Binder mutations at the surface of a Lactobacillaceae flavodoxin

The target is flavodoxin from Lactobacillaceae.

Target sequence: MATAKIVFASMTGNNEEIAEIVQEGLEDAGVDVDVTEISQADASEFEDVDICIIATYTYGEANLPDEAQDFFEDLQTVDLTGKVYGCCGSGDTFYDNFCSAVDDFSKVFADNGAIQGAPNVKIDLAPETEDIEKLDQFTAQIVAKQKELG

Starting binder sequence: SNLTEDEEYELGKQFRDIMKDYPALKRELDRLRKQGNYDEAERVVEEFAEENGYDPEELLDMYDGVYRQ

The two are predicted to dock like this:
């Protein structure tokens, strides 16, 4: 049975909802899932699972959430060789650097040896039906990638 | 006003707390912003401020802070 850890950072609840949608898709596929808010999360715990997931907002000009700063720094030194990762988030398309924190996390996972399970998913504000379909496809691709590598 | 990004972020967190208590407001503001109706979204915040005893200018600063994501 594959295992997954979802870590999320949420300002208005949208990214928490995204994490829940991904959690449900993973559980429906038979994956055992832990979901943790990023200020409560320990980056080293990604070493203990098969699938690593971030759902995060971006603040201002391309900044990580305040509550994500320590986690992001700690993640730099975690050996993720052989893990499958996925990165997603919600932001506001009004701003030029739409969901750039999602890409920042994606790069760290890749640099540290993880395999990207699906393209990053970036959502405009609250998830709607089309966004849920994108997140379901994202989740399915991650599960498929993990099975390929397994 | 001449708020720093850090000051905007802290004000945004106060609006986040309001949105937890008023989920209908959060849904309406998200909807209006998705439609590009930014002027109407600000008017909704001003009306909410008046109805609930907030200073409209202060609440708009909080609103601006929460939506810088």
């Amino acid at each position: 049975m594959a295992t997954a850890k979802i870590v999320f950072a949420s300002m208005t609840g949208n990214n928490e909802e995204i994490a829940e949608i991904v959690q449900e898709g993973l559980e429906d596929a038979g994956v055992d899932v832990d979901v943790t808010e990023i200020s409560q999360a320990d980056a080293s715990e990604f070493e203990d699972v098969d699938i690593c997931i971030i759902a995060t907002y971006t603040y201002g000009e391309a900044n990580l959430p305040d509550e994500a700063q320590d986690f992001f720094e700690d993640l730099q030194t975690v050996d993720l060789t052989g893990k499958v990762y996925g990165c997603c988030g919600s932001g506001d398309t009004f701003y030029d650097n739409f969901c750039s924190a999602v890409d920042d996390f994606s790069k760290v996972f890749a640099d540290n040896g993880a395999i990207q399970g699906a393209p990053n998913v970036k959502i405009d504000l609250a998830p709607e039906t089309e966004d849920i379909e994108k997140l379901d496809q994202f989740t399915a691709q991650i599960v498929a990638k993990q099975k390929e590598l397994g | 006003s001449n708020l720093t990004e850090d000051e905007e972020y802290e004000l945004g967190k106060q609006f986040r707390d309001i949105m937890k208590d008023y989920p209908a407001l959060k849904r309406e503001l998200d909807r209006l912003r998705k439609q590009g109706n930014y002027d109407e979204a600000e008017r909704v915040v001003e009306e909410f401020a008046e109805e609930n005893g907030y200073d409209p200018e202060e609440l708009l600063d909080m609103y601006d802070g929460v939506y810088r994501q």

Every structure and binding outcome described here is predicted by computation rather than measured.

1. Arg16Leu + Asp30Val + Arg33His is predicted to impair binding severely. In the starting design, the first baseline, Arg16 on helix 1 rests against target Met11. On helix 2, Asp30 hydrogen-bonds to target Asn14, and Arg33 forms a salt bridge with target Asp92. The variant loses three charges and cannot be placed reliably, and no single mutation can be blamed.

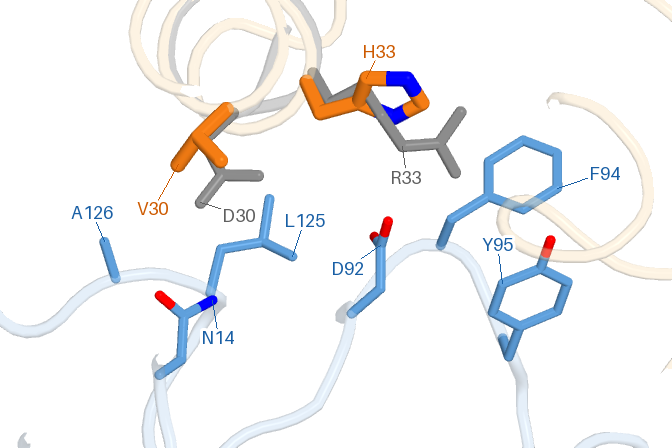
Asp30Val and Arg33His, overlaid on the earlier pose near target Asn14 and Asp92, with old side chains gray, new ones orange and target residues blue. Dashes in these pictures mark polar contacts in a single prediction; the text follows the consensus of the predictions, so the two can differ.

2. Tyr9Arg comes out behind in the prediction. On binder helix 1, the tyrosine lies against target Met11, Tyr59 and Asp66 and hydrogen-bonds to target Tyr57 and the Asp66 backbone. With arginine, the binding mode is uncertain. A flexible, charged chain probably cannot replace the ring's combination of packing and hydrogen bonding.

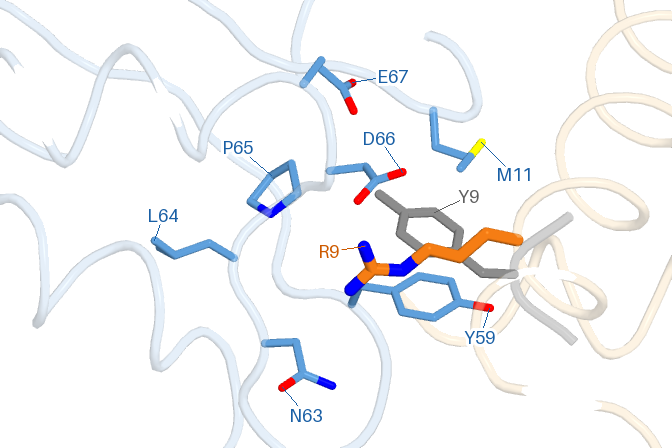
Tyr9Arg beside target Met11, Tyr59 and Asp66.

3. Gly36Lys is predicted to improve binding and enters the baseline. The glycine, in a binder loop, has no lasting contact with the target, whereas lysine reaches out to hydrogen-bond with target Thr93. That added bond plausibly explains the gain, even though binder Met19 stops touching target Thr12.

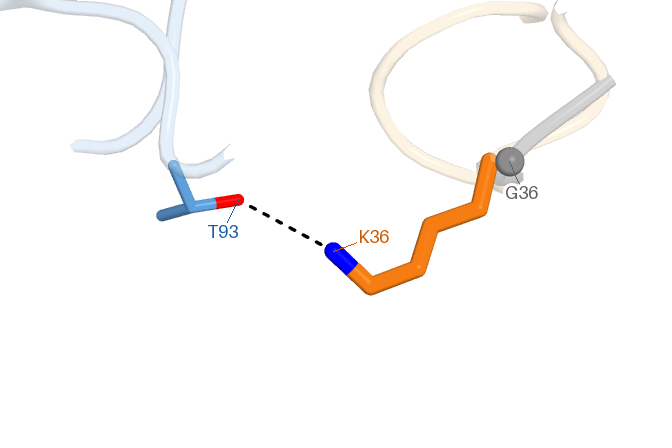
Gly36Lys with target Thr93.

4. Asp30Met is predicted to be highly damaging. The binder's aspartate touches target Leu125 while bonding to target Asn14. Methionine could suit the leucine but is a poor hydrogen-bond partner, which may be why no convincing complex emerges.

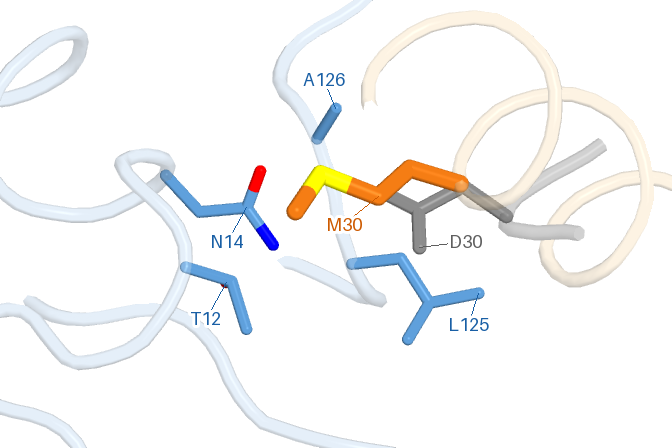
Asp30Met near target Asn14 and Leu125.

5. Arg33Phe is predicted to weaken binding greatly. An uncharged ring cannot keep the arginine's salt bridge to target Asp92, and the binder's placement becomes unreliable. Made alone, this mutation suggests that the charge pair helps anchor helix 2.

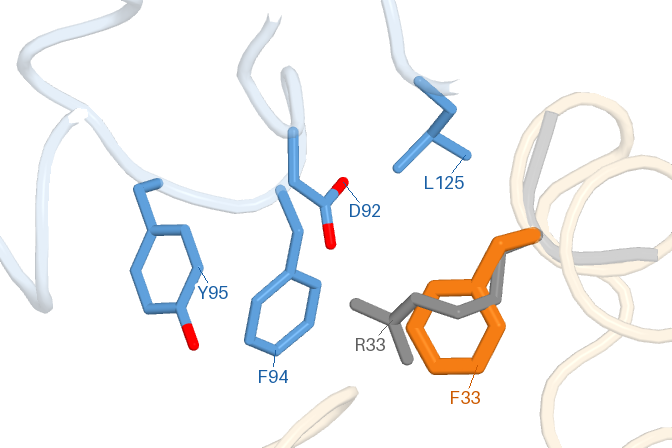
Arg33Phe near target Asp92, Phe94 and Tyr95.

6. Gly65Asn falls far behind the baseline in the prediction. The backbone of this helix 4 glycine hydrogen-bonds to target Tyr59, while asparagine holds no stable contact. Binder Glu8 and Tyr9 also lose their backbone bonds to that tyrosine, and binder Glu5 its bond to target Asn63. A side chain here seems to disturb the close fit around target Tyr59.

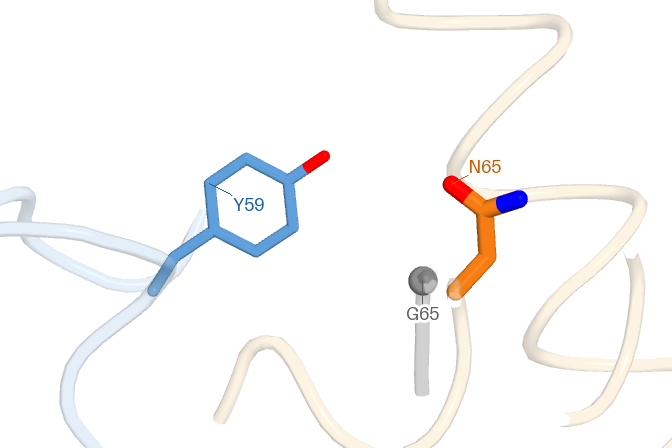
Gly65Asn beside target Tyr59.

7. Tyr9Arg + Gly65Pro + Arg68Ala is predicted to be very damaging. All three original binder residues engage target Tyr59, and Arg68, in the tail, also forms a salt bridge with target Glu61. The variant has no dependable arrangement on the target. Lost packing and proline's strain on a helix are both plausible causes, but they cannot be separated.

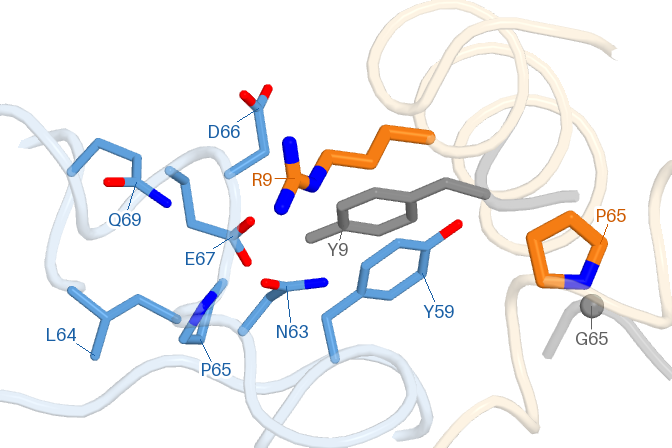
Tyr9Arg and Gly65Pro near target Tyr59, Asn63 and Asp66.

8. Tyr38Leu is predicted to impair binding sharply. From binder helix 3, the tyrosine leans on target Phe94. Leucine is hydrophobic too, yet leaves the complex poorly defined. Its shorter, branched side chain may fail to reach or fit the target ring.

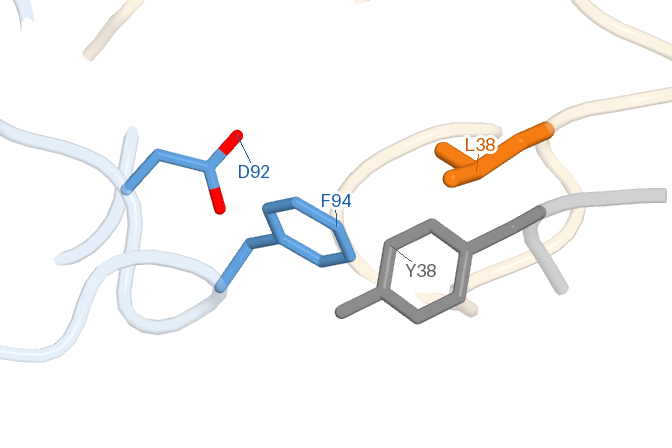
Tyr38Leu with target Asp92 and Phe94.

9. Lys26Thr + Arg33Trp + Gly65Arg comes out far behind in the prediction. In the baseline, Lys26 on helix 2 touches target Thr12 and hydrogen-bonds to target Asn14, while Arg33 and Gly65 hold target Asp92 and Tyr59, respectively. The variant's contacts cannot be read with confidence. Single mutations at binder positions 33 and 65 are already costly, so the effect of Lys26Thr remains unknown.

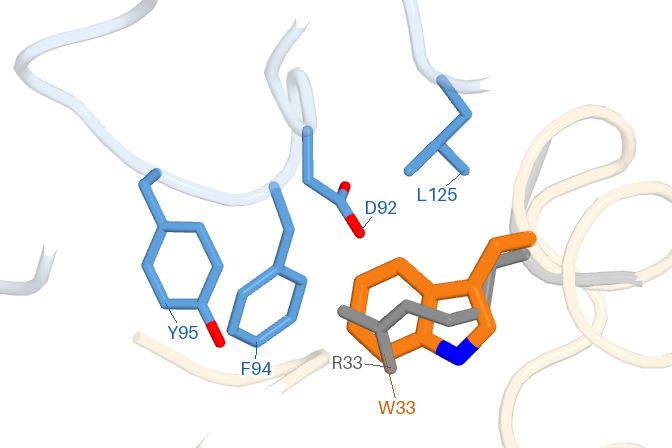
Arg33Trp, overlaid on the earlier pose near target Asp92, Phe94 and Tyr95.

10. Arg16Ala is predicted to strengthen binding and is carried forward. Alanine keeps the contact with target Met11 using only a methyl group. Binder Tyr9 now packs against target Tyr57, and target Thr12 gains packing from binder Met19 and a hydrogen bond from binder Gln69. Removing a long, charged chain beside the methionine may let the surrounding surfaces settle together.

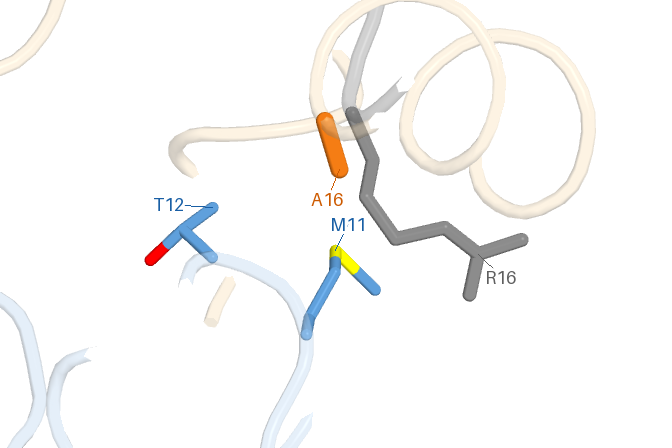
Arg16Ala beside target Met11 and Thr12.

11. Tyr9Ile + Tyr38Arg + Gln69Ile is predicted to weaken binding. Binder Ile9 retains only packing against target Tyr59, losing the tyrosine's hydrogen bonds, while Arg38 still touches target Phe94. At the binder's end, Ile69 spreads over target Met11, Tyr57, Tyr59 and Leu125 but gives up bonds to target Thr12 and the Asp92 backbone. The new hydrophobic contacts apparently do not repay the combined losses.

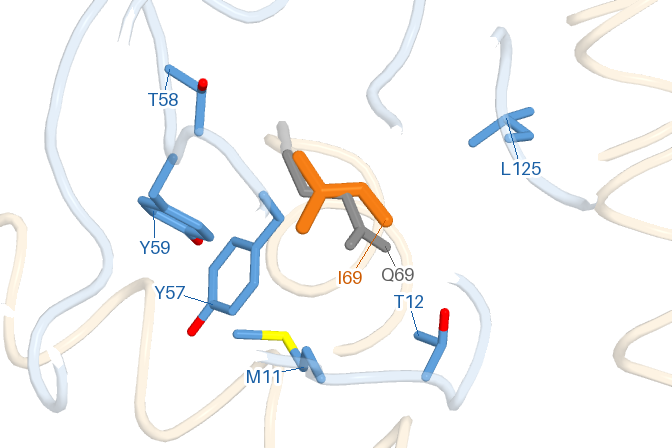
Gln69Ile among target Met11, Tyr57, Tyr59 and Leu125.

12. Tyr67Phe is predicted to be strongly damaging. This helix 4 residue loses only its hydroxyl, keeping its backbone bond to target Tyr95 and its packing against target Leu125, so its own contacts do not explain the result. The cost may be indirect: binder Asp30 loses its bond to target Asn14, and binder Tyr9 its packing against target Tyr57.

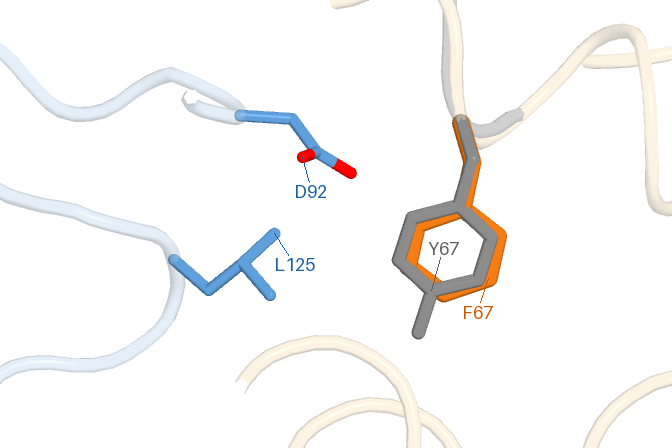
Tyr67Phe near target Asp92 and Leu125.

13. Asp30Leu trails the baseline by a wide margin in the prediction. Leucine sits against target Leu125 and Ala126 but cannot make the aspartate's hydrogen bonds to target Asn14 and the Ala126 backbone. Binder Lys26 also releases target Asn14, bonding to the target's Thr12 backbone instead. As with methionine, hydrophobic bulk seems a poor substitute for a small polar group.

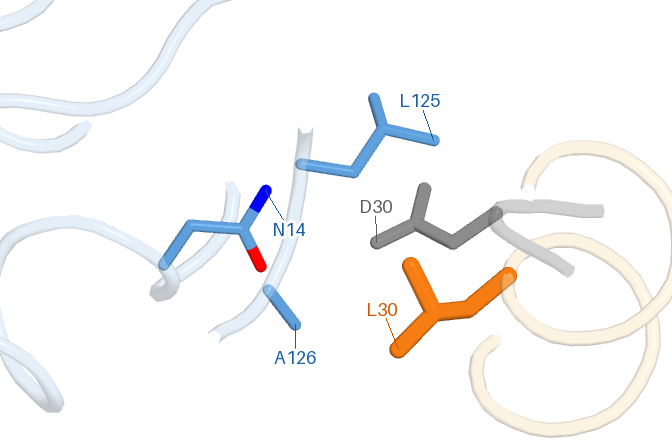
Asp30Leu with target Asn14, Leu125 and Ala126.

14. Glu8Leu + Tyr38Met + Arg68Tyr is predicted to be advantageous, and all three mutations join the baseline. On helix 1, Leu8 keeps the backbone bond to target Tyr59 while removing a negative charge near an acidic target. Met38 preserves the contact with target Phe94, perhaps through a flexible reach that leucine lacks. Tyr68 keeps the arginine's contacts with target Tyr59, Gly60 and Tyr95, adding packing against Gly60 and a hydrogen bond to target Glu61. Elsewhere, binder Glu5 gains contact with target Gly60, and binder Gln69 loses its bond to target Thr12. The credit belongs to the set.

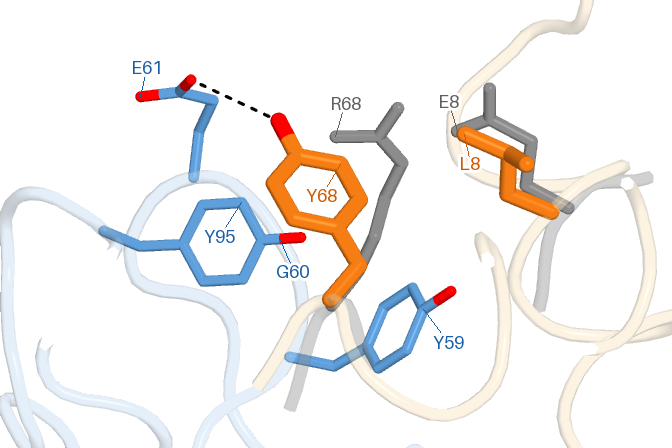
Arg68Tyr and Glu8Leu around target Tyr59, Gly60, Glu61 and Tyr95.

15. Gln69Val is predicted to impair binding heavily. The binder's terminal glutamine lies against target Tyr57 and Tyr59, and its backbone bonds to that of target Asp92. Valine keeps only the Tyr59 contact, and binder Glu5, Tyr9 and Asp30 each lose some packing. A short, branched residue may seat the tail less well.

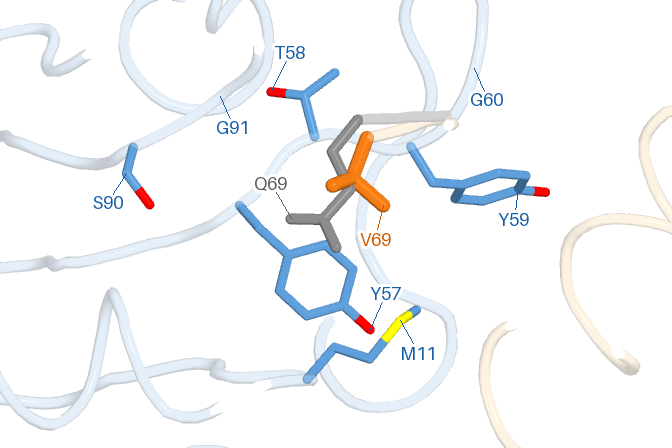
Gln69Val near target Tyr57, Thr58 and Tyr59.

16. Tyr67Phe, now made on the current baseline, comes out behind in the prediction. Its contacts with target Tyr95 and Leu125 again survive. Binder Glu5 and Tyr9 lose hydrogen bonds to target Asn63 and Tyr57, respectively, although the tail gains contacts with target Glu61. The hydroxyl appears to matter in both backgrounds, for reasons the contacts leave unclear.

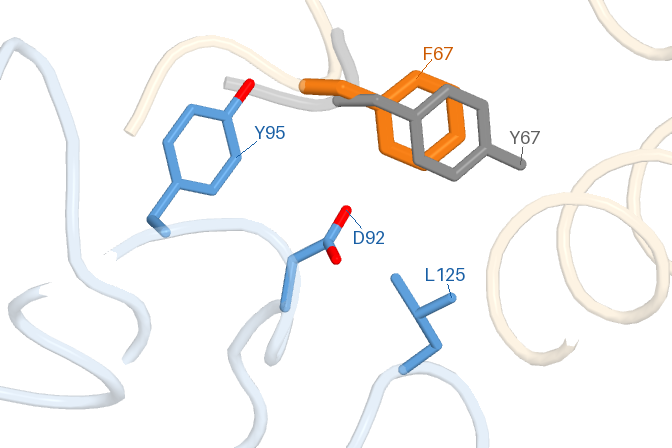
Tyr67Phe with target Asp92, Tyr95 and Leu125.

17. Tyr68Phe is predicted to weaken binding. The binder's ring still rests on target Tyr59, Gly60 and Tyr95, but the hydrogen bond to target Glu61 disappears with the hydroxyl. That bond probably contributes, though binder Tyr9 also loses packing against target Tyr57 and its bond to the target's Asp66 backbone.

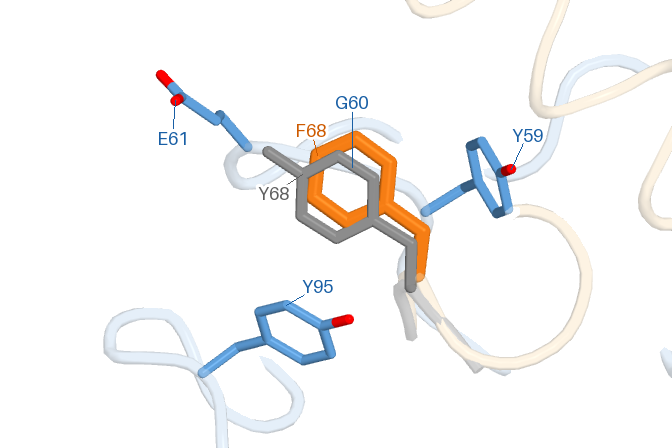
Tyr68Phe beside target Tyr59, Gly60, Glu61 and Tyr95.

18. Ala16Ile is predicted to be severely damaging. Isoleucine keeps the contact with target Met11 and adds one with target Thr12, yet binder Tyr9 loses its bond to the target's Asp66 backbone. Since alanine also beats arginine here, extra bulk may shift helix 1 out of its preferred position.

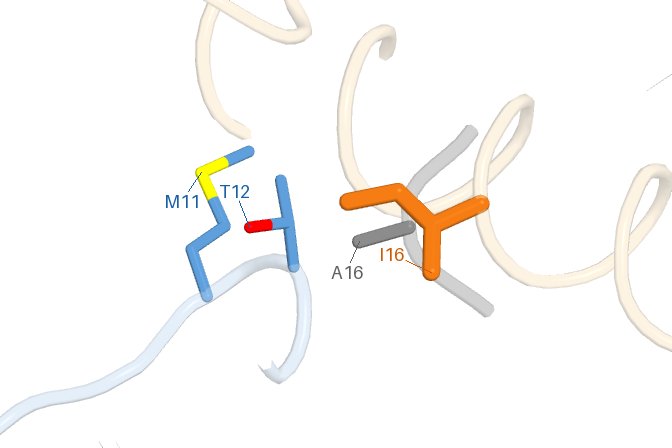
Ala16Ile against target Met11 and Thr12.

The best design overall is the baseline from step 14, which comes out far ahead of the start in the prediction and has a confidently modelled interface. It carries Glu8Leu + Arg16Ala + Gly36Lys + Tyr38Met + Arg68Tyr.

Final binder sequence: SNLTEDELYELGKQFADIMKDYPALKRELDRLRKQKNMDEAERVVEEFAEENGYDPEELLDMYDGVYYQ

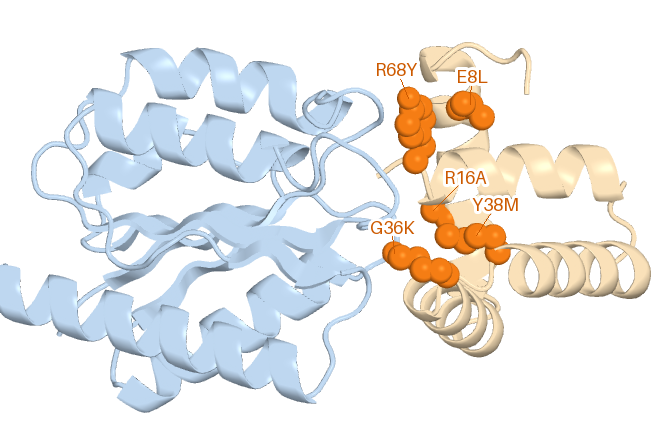
The whole final complex, with the target pale blue, the binder pale orange and side chains that differ from the start as orange spheres.

The predictions favor a binder that closely surrounds the target loop from Tyr57 to Glu61. Tyrosines at binder positions 9 and 68 supply both packing and hydrogen bonds there, supported by Gly65 and Gln69. Binder position 67 also prefers tyrosine to phenylalanine, and position 16 does best with a small alanine against target Met11.

Elsewhere, the predictions favor specific polar partners: binder Asp30 near target Asn14 and Leu125 (although the final model shows only the Leu125 contact), Arg33 opposite target Asp92, and Lys36 reaching target Thr93. Against target Phe94, binder position 38 accommodates tyrosine, or methionine alongside its companion mutations, while leucine fares poorly. The predictions argue against adding bulk at binder positions 16 and 65, stripping the hydroxyls from 67 and 68, and trading the polar side chains at 30, 33 or 69 for hydrophobic ones.